Designing an antibody against Excinuclease ABC subunit C

The surface this antibody Fv covers on Excinuclease ABC subunit C, from Algoriphagus, combines strands with neighbouring loops and parts of helices. It offers both hydrophobic and charged side chains. Every structure here is predicted, and every change in binding is a computer model's judgement rather than a measurement.

Target sequence: MPCYFYILYSTKLDKFYVGHTCEDLGERVRKHLTNHQGFTSKAKDWELVYFEEYNDKKEAFSRERQVKSWKSKKRIKELIESKS

Starting antibody: VH: EVQLQQSGPELVKPGASVKMSCKASGYTDEDDHFNWVKQSHGKSLEWIGRIHLSPDFKFYNQKFKGKATLTVDKSSRTAHMELRSLTSADSALYFCVRQPQYDNGALAYWGQGTTVTVSS VL: DILLTQSPAILSVSPGERVSFSCRASQSIFNYLHWYQQRTNGSPRLVIKYATTLNSGIPSRFSGSGSGTDFTLSINSVESEDIADYYCQQSLLIPRTFGGGTKLEIK

The two are predicted to dock like this:
Amino acid sequence: MPCYFYILYSTKLDKFYVGHTCEDLGERVRKHLTNHQGFTSKAKDWELVYFEEYNDKKEAFSRERQVKSWKSKKRIKELIESKS
Amino acid sequence: EVQLQQSGPELVKPGASVKMSCKASGYTDEDDHFNWVKQSHGKSLEWIGRIHLSPDFKFYNQKFKGKATLTVDKSSRTAHMELRSLTSADSALYFCVRQPQYDNGALAYWGQGTTVTVSS
Amino acid sequence: DILLTQSPAILSVSPGERVSFSCRASQSIFNYLHWYQQRTNGSPRLVIKYATTLNSGIPSRFSGSGSGTDFTLSINSVESEDIADYYCQQSLLIPRTFGGGTKLEIK
Repeated sequence: MPCYFYILYSTKLDKFYVGHTCEDLGERVRKHLTNHQGFTSKAKDWELVYFEEYNDKKEAFSRERQVKSWKSKKRIKELIESKS
Repeated sequence: EVQLQQSGPELVKPGASVKMSCKASGYTDEDDHFNWVKQSHGKSLEWIGRIHLSPDFKFYNQKFKGKATLTVDKSSRTAHMELRSLTSADSALYFCVRQPQYDNGALAYWGQGTTVTVSS
Repeated sequence: DILLTQSPAILSVSPGERVSFSCRASQSIFNYLHWYQQRTNGSPRLVIKYATTLNSGIPSRFSGSGSGTDFTLSINSVESEDIADYYCQQSLLIPRTFGGGTKLEIK
């Protein structure tokens, strides 16, 4: 079952959310949009802007930690733009 | 009801630039996105990119980077697209499309289109 | 980029018949698939969003099904006003991409 590293963007908040999941990615994003708790509950315009597929949860989680460690919107934007 | 009014048709020479506009009217959520779509030969649809009124954050289809530049004027709720270095391949119908913030990538409201004709 | 392949290029049916439009994605796009109708000289109109959800103002004879890579738009009893080109579009990834379209003709 594939796992995913993914990035959401909210234009309203001008913020990125970084996560991973081994669930269906479509369902995971829908949960963020209907979530009444947590960081993503602060907006309704979260949109998937980037993902990478992995065979292993450990790899997807490791990628999430790496990108979070950047603490840099600029680097996240560069990542999204380099792939798209 | 939301309406998108696009600027009129453009007949231009190769090598020139053209800047078209799209003005949103009617009530909408303030955080909607403006998307641009090219339709060639009355059938082929290509997504060019999108831009939000504020902040000025843009996504481009890489195919159109360097060709298209998206901007917005939030005070007038008007989006603009400039196409540069025009060739006959740029002759097409260009749609402005509004994406409601709660519909991830579903293109709900379409303008009437702006025809660009590049004459040789 | 995610490729969407629509088939057939042309559907020709009699009024009142059921018709189905096919869209296949080059990779799983889950339910991030939307359908549009474009009449001659008109702008595209959103018909189905998220594979199965009927957009507001669209007649109930339209329906959508599928997920992953295989998607279908159906009209259960075709009317003359349904003559149009139909497009699928994915919104999982940037750039957004469209299928090549299927033309519906009425005999």

Numbering runs sequentially along each chain, not by an antibody convention. Each trial mutates the template, meaning the best design so far. Antibody residues are marked heavy-chain or light-chain, and the residues they contact belong to the target.

What do heavy-chain R50F, H52R and P55A do? In the starting design, R50 forms a salt bridge with target E47, H52 rests on T11 and P55 on D14. The variant is less likely to bind, by the model, and has no reliable pose. Losing the charge pairing is a plausible cause, though the mutations cannot be separated.

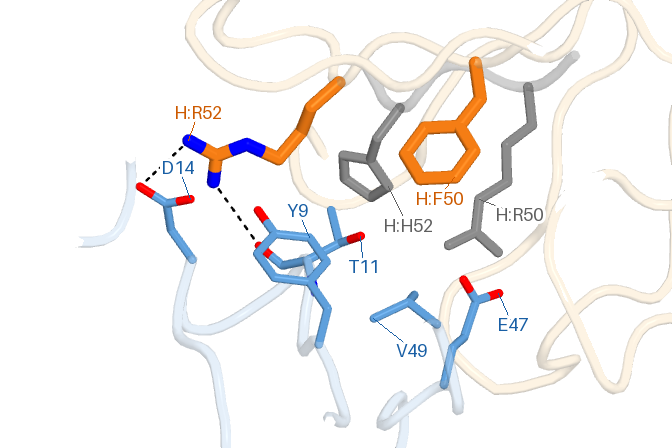
Heavy-chain H52R and R50F near target T11 and E47, with old side chains gray, new ones orange and target residues blue. Here and below, any dashes link polar atoms that lie close in one sampled model; the description keeps to bonds found in a majority of the models.

What about heavy-chain Y102D with light-chain I94N and R96T? Y102 grazes target K44, I94 grazes V49, and R96 pairs with E47. Predicted binding is about the same, and the template stays. D102 and T96 make no lasting contact, and heavy-chain Q99 loses its hydrogen bond to E47. N94 hydrogen-bonds to E47 and the L48 backbone, which may offset those losses.

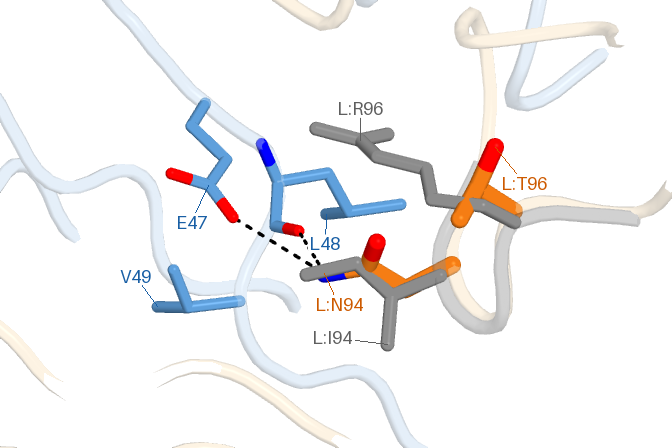
Light-chain I94N and R96T by target E47, L48 and V49, with the old binder overlaid on the new pose.

How do heavy-chain N104P and light-chain Y32F fare? N104 lies against target E47, while Y32 only brushes V29 and R30. This is a better predicted binder, and it becomes the template. The pose shifts: P104 meets L33 and E47, and F32 settles against G26, V29 and L48. Heavy-chain D103 gains a salt bridge to R30, while heavy-chain H33 loses its hydrogen bond to T11. The less polar side chains probably suit this hydrophobic patch, but neither is tested alone.

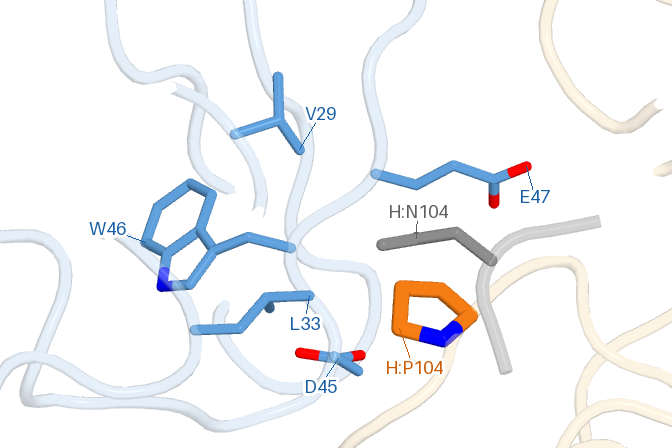
Heavy-chain N104P among target V29, L33, D45, W46 and E47.

What follows from heavy-chain F57D and light-chain L93K? F57 contacts target Y9, F16 and K77, and L93 contacts F51. The design is far less likely to bind, by the model. No dependable pose emerges, perhaps because both mutations put a charge where a hydrophobic side chain covered an aromatic ring.

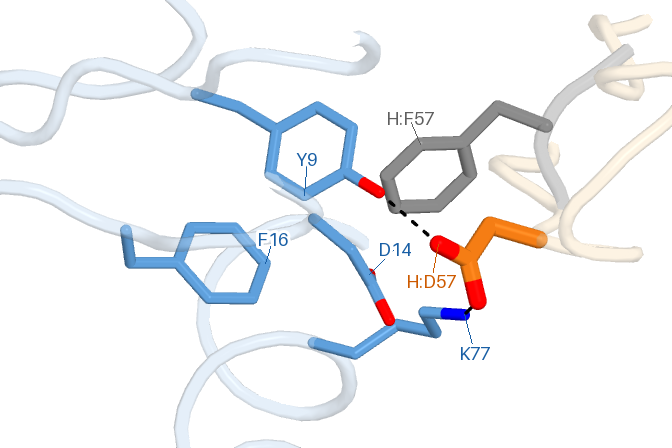
Heavy-chain F57D beside target Y9, D14, F16 and K77.

And heavy-chain Y102N with light-chain L92F? Y102 now hydrogen-bonds to target K44 and lies along it, while L92 touches F51. The model sees little difference, so neither mutation is kept. N102 only skims K44, and F92 contacts L25 and G26 instead. Gains and losses elsewhere, including loss of the salt bridge to R30, appear to balance.

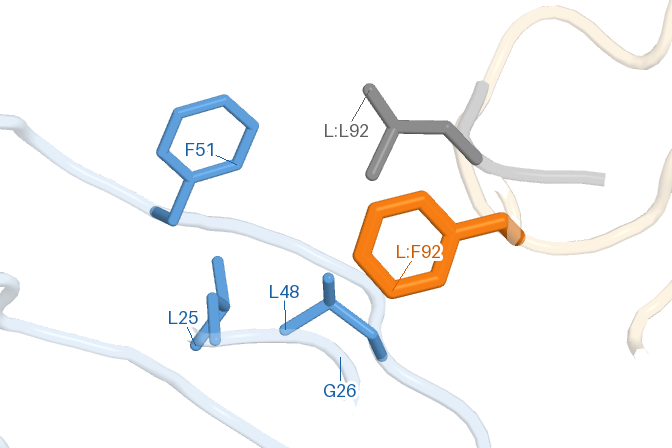
Light-chain L92F with target L25, G26, L48 and F51.

What happens with heavy-chain Q99L and light-chain N31Y and R96F? Q99 is at the edge of target E47, N31 sits on G26, and R96 forms a salt bridge with E47. A poorer predicted binder results. In a shifted pose, Y31 contacts R30 and hydrogen-bonds to the G26 backbone, but L99 has no stable partner and F96 hardly reaches E47. That carboxylate probably misses its polar partners, and this time no replacement is introduced.

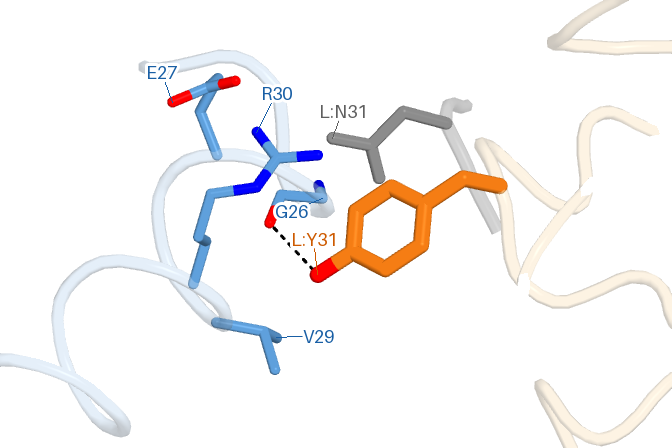
Light-chain N31Y near target G26, E27, V29 and R30.

How does the model treat heavy-chain Q99D with light-chain F32Y? Q99 lightly touches target E47, and F32 contacts G26, V29 and L48. It rates the variant less likely to bind. The pose moves, leaving Y32 against L33 and D99 without a consistent contact. The restored hydroxyl may fit the hydrophobic patch poorly, or the new acid may repel E47.

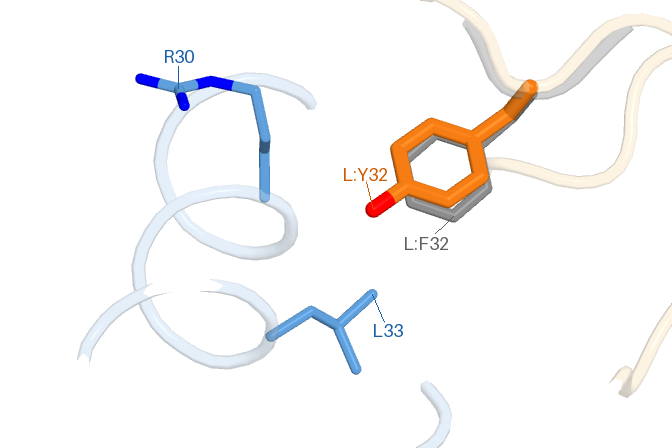
Light-chain F32Y by target R30 and L33, with the old binder overlaid on the new pose.

What of heavy-chain Y102F and light-chain F30M? Y102 hydrogen-bonds to target K44, and F30 lies against Y4 and L25. The pair gives a poorer predicted binder with an uncertain pose. Since Y102 is replaced elsewhere without a net cost, suspicion leans toward M30, but the contacts do not explain the result.

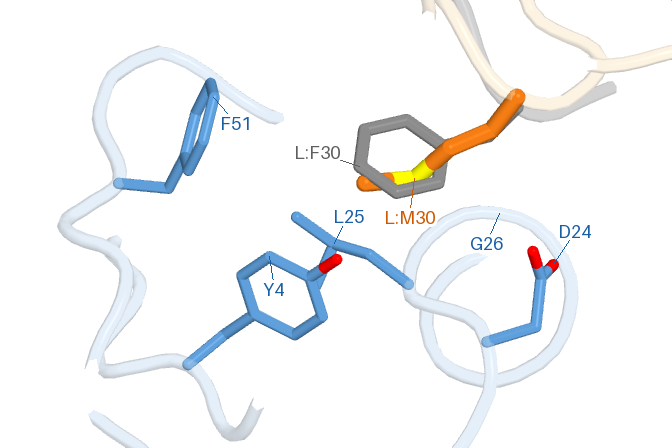
Light-chain F30M with target Y4, D24, L25, G26 and F51.

What comes of light-chain F30R and L93K? F30 touches target Y4 and L25, and L93 touches F51. Binding becomes much less likely, by the model, which cannot place the antibody reliably. Both trials containing L93K fall steeply, suggesting that lysine is a poor neighbour for F51, although it is never tried alone.

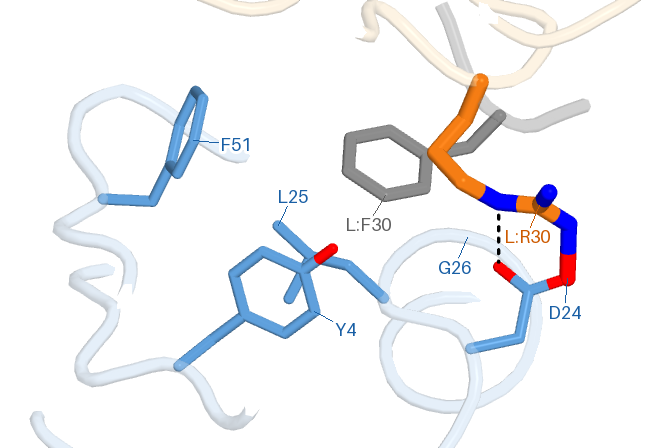
Light-chain F30R beside target Y4, D24, L25, G26 and F51.

Where do heavy-chain Y102A and light-chain Y50R lead? Y102 holds target K44, and Y50 lies against R30. The prediction is essentially unchanged, as is the template. A102 just reaches L33 and K44, R50 finds no regular partner, and the salt bridge from heavy-chain D103 to R30 disappears. These contacts seem dispensable in this template.

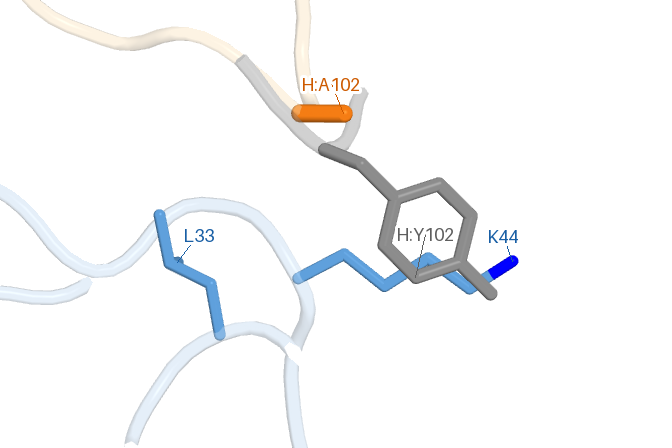
Heavy-chain Y102A near target L33 and K44.

What is the effect of heavy-chain R50H and light-chain L92N? R50 pairs with target E47, and L92 rests on F51. This is a much poorer predicted binder, with no trustworthy pose. Histidine is shorter than arginine and mostly uncharged, so it probably cannot keep the salt bridge, while asparagine gives up hydrophobic surface.

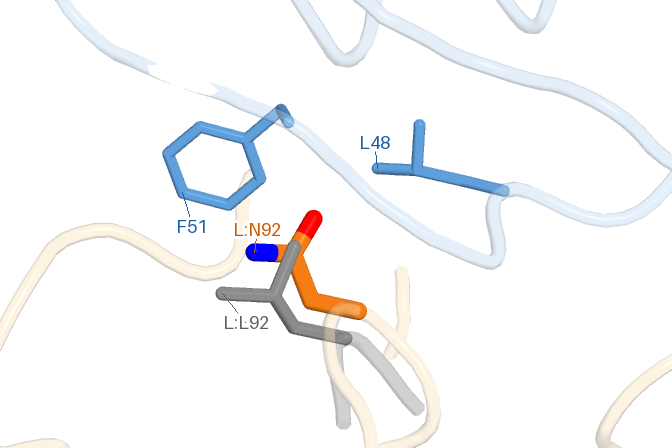
Light-chain L92N beside target L48 and F51.

How about heavy-chain D31E with light-chain F30Y and L93V? D31 has no persistent target contact, F30 meets Y4 and L25, and L93 meets F51. The model finds this design far more likely to bind, and all three mutations enter the template. Y30 lies along G26, E27 and R30, V93 keeps F51, and heavy-chain F59 gains V49 and I80. Improved packing may be responsible, though no single mutation can be credited. E31 sits near the like-charged D45, which is no obvious help.

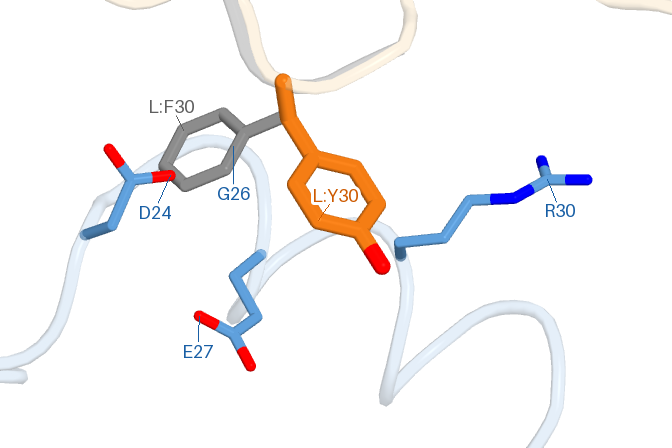
Light-chain F30Y by target D24, G26, E27 and R30, with the old binder overlaid on the new pose.

What do heavy-chain R50N and light-chain N31Y and L92I bring? R50 pairs with target E47, N31 grazes R30, and L92 now contacts G26, V29 and L48. They make a far poorer predicted binder. The pose shifts, with Y31 against G26 and R30, I92 against L48 and F51, and N50 lacking a firm contact. Every trial replacing heavy-chain R50 loses ground, which suggests that its salt bridge anchors the interface.

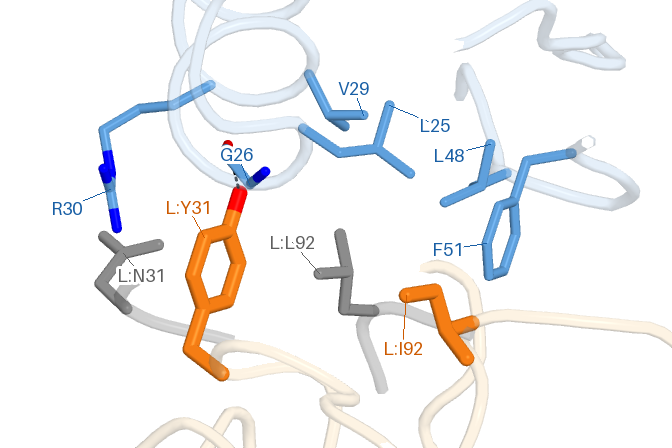
Light-chain L92I and N31Y among target L25, G26, V29, R30, L48 and F51.

What happens with heavy-chain F57T and F59Y and light-chain F32R? F57 spans target Y9, F16, K77, I80 and E81. F59 covers V49 and I80, and F32 covers G26, V29, R30 and L33. By the model, the variant is much less likely to bind, and its pose is unresolved. Threonine probably cannot fill the space left by a ring, tyrosine adds polarity, and arginine may repel R30.

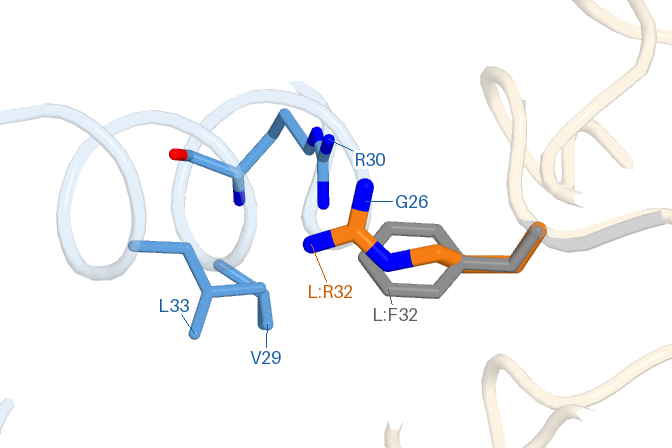
Light-chain F32R by target G26, V29, R30 and L33, with the variant overlaid on the earlier pose.

How do heavy-chain Q99R and P104I and light-chain V93Y compare? Q99 hydrogen-bonds to target E47, P104 lies on D45 and E47, and V93 touches F51. The combination is a poorer predicted binder. Yet R99 forms a salt bridge with E47, I104 keeps the proline's partners, and Y93 adds L48. The contacts do not account for the drop, though the larger side chains might crowd the interface.

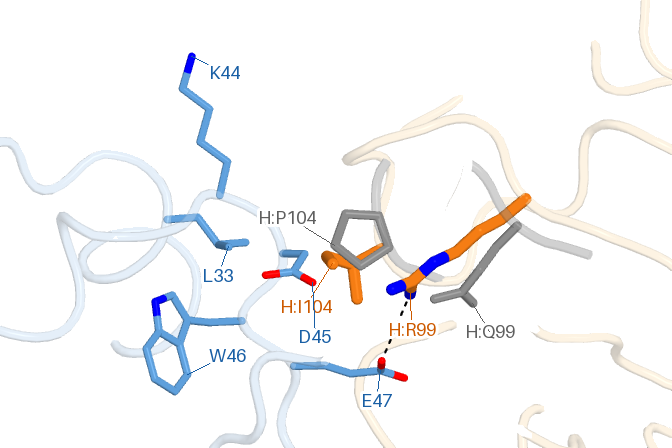
Heavy-chain P104I and Q99R with target L33, K44, D45, W46 and E47.

What about light-chain Y30N and N31D? Y30 contacts target G26, E27 and R30, while N31 only brushes R30. The design is more likely to bind, by the model, and becomes the template. N30 stays against G26 and R30, and D31 forms a salt bridge with R30. That charge pairing is a likely contributor, and position 30 appears not to need a ring here.

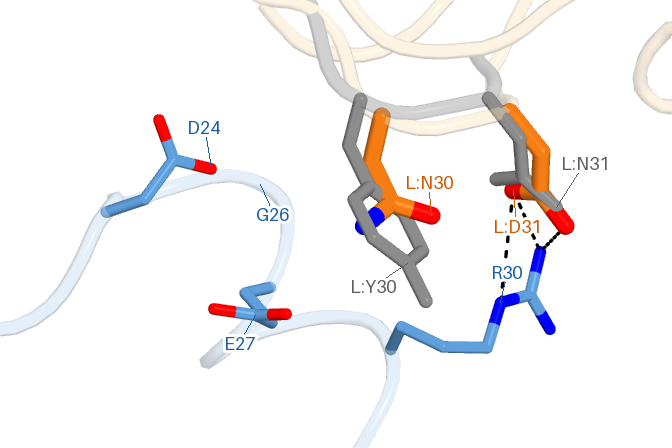
Light-chain Y30N and N31D near target D24, G26, E27 and R30.

This is the best design overall, a far better predicted binder than the start, with a confidently modelled interface. It carries heavy-chain D31E and N104P and light-chain F30N, N31D, Y32F and L93V.

Final antibody: VH: EVQLQQSGPELVKPGASVKMSCKASGYTDEEDHFNWVKQSHGKSLEWIGRIHLSPDFKFYNQKFKGKATLTVDKSSRTAHMELRSLTSADSALYFCVRQPQYDPGALAYWGQGTTVTVSS VL: DILLTQSPAILSVSPGERVSFSCRASQSINDFLHWYQQRTNGSPRLVIKYATTLNSGIPSRFSGSGSGTDFTLSINSVESEDIADYYCQQSLVIPRTFGGGTKLEIK

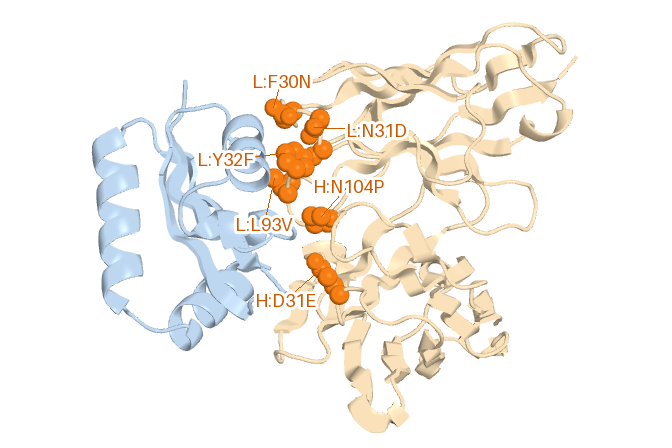
The final complex, with the target pale blue, the antibody pale orange and side chains that differ from the start as orange spheres.

The predictions favor positive and polar partners around target E47: heavy-chain R50 above all, supported by heavy-chain Q99 and light-chain R96. They favor phenylalanine at heavy-chain 57 against Y9 and F16, at heavy-chain 59 against V49 and I80, and at light-chain 32 against V29 and L33. Compact hydrophobic residues fit elsewhere, with light-chain L92 at L48, light-chain V93 at F51 and heavy-chain P104 beside D45 and E47. Target R30 suits an acid at light-chain 31, while heavy-chain 102 appears tolerant.

The predictions disfavor replacing heavy-chain R50, putting charges on the hydrophobic patches, or adding bulk merely to gain contacts. Because the mutations come in groups, these preferences remain inferences.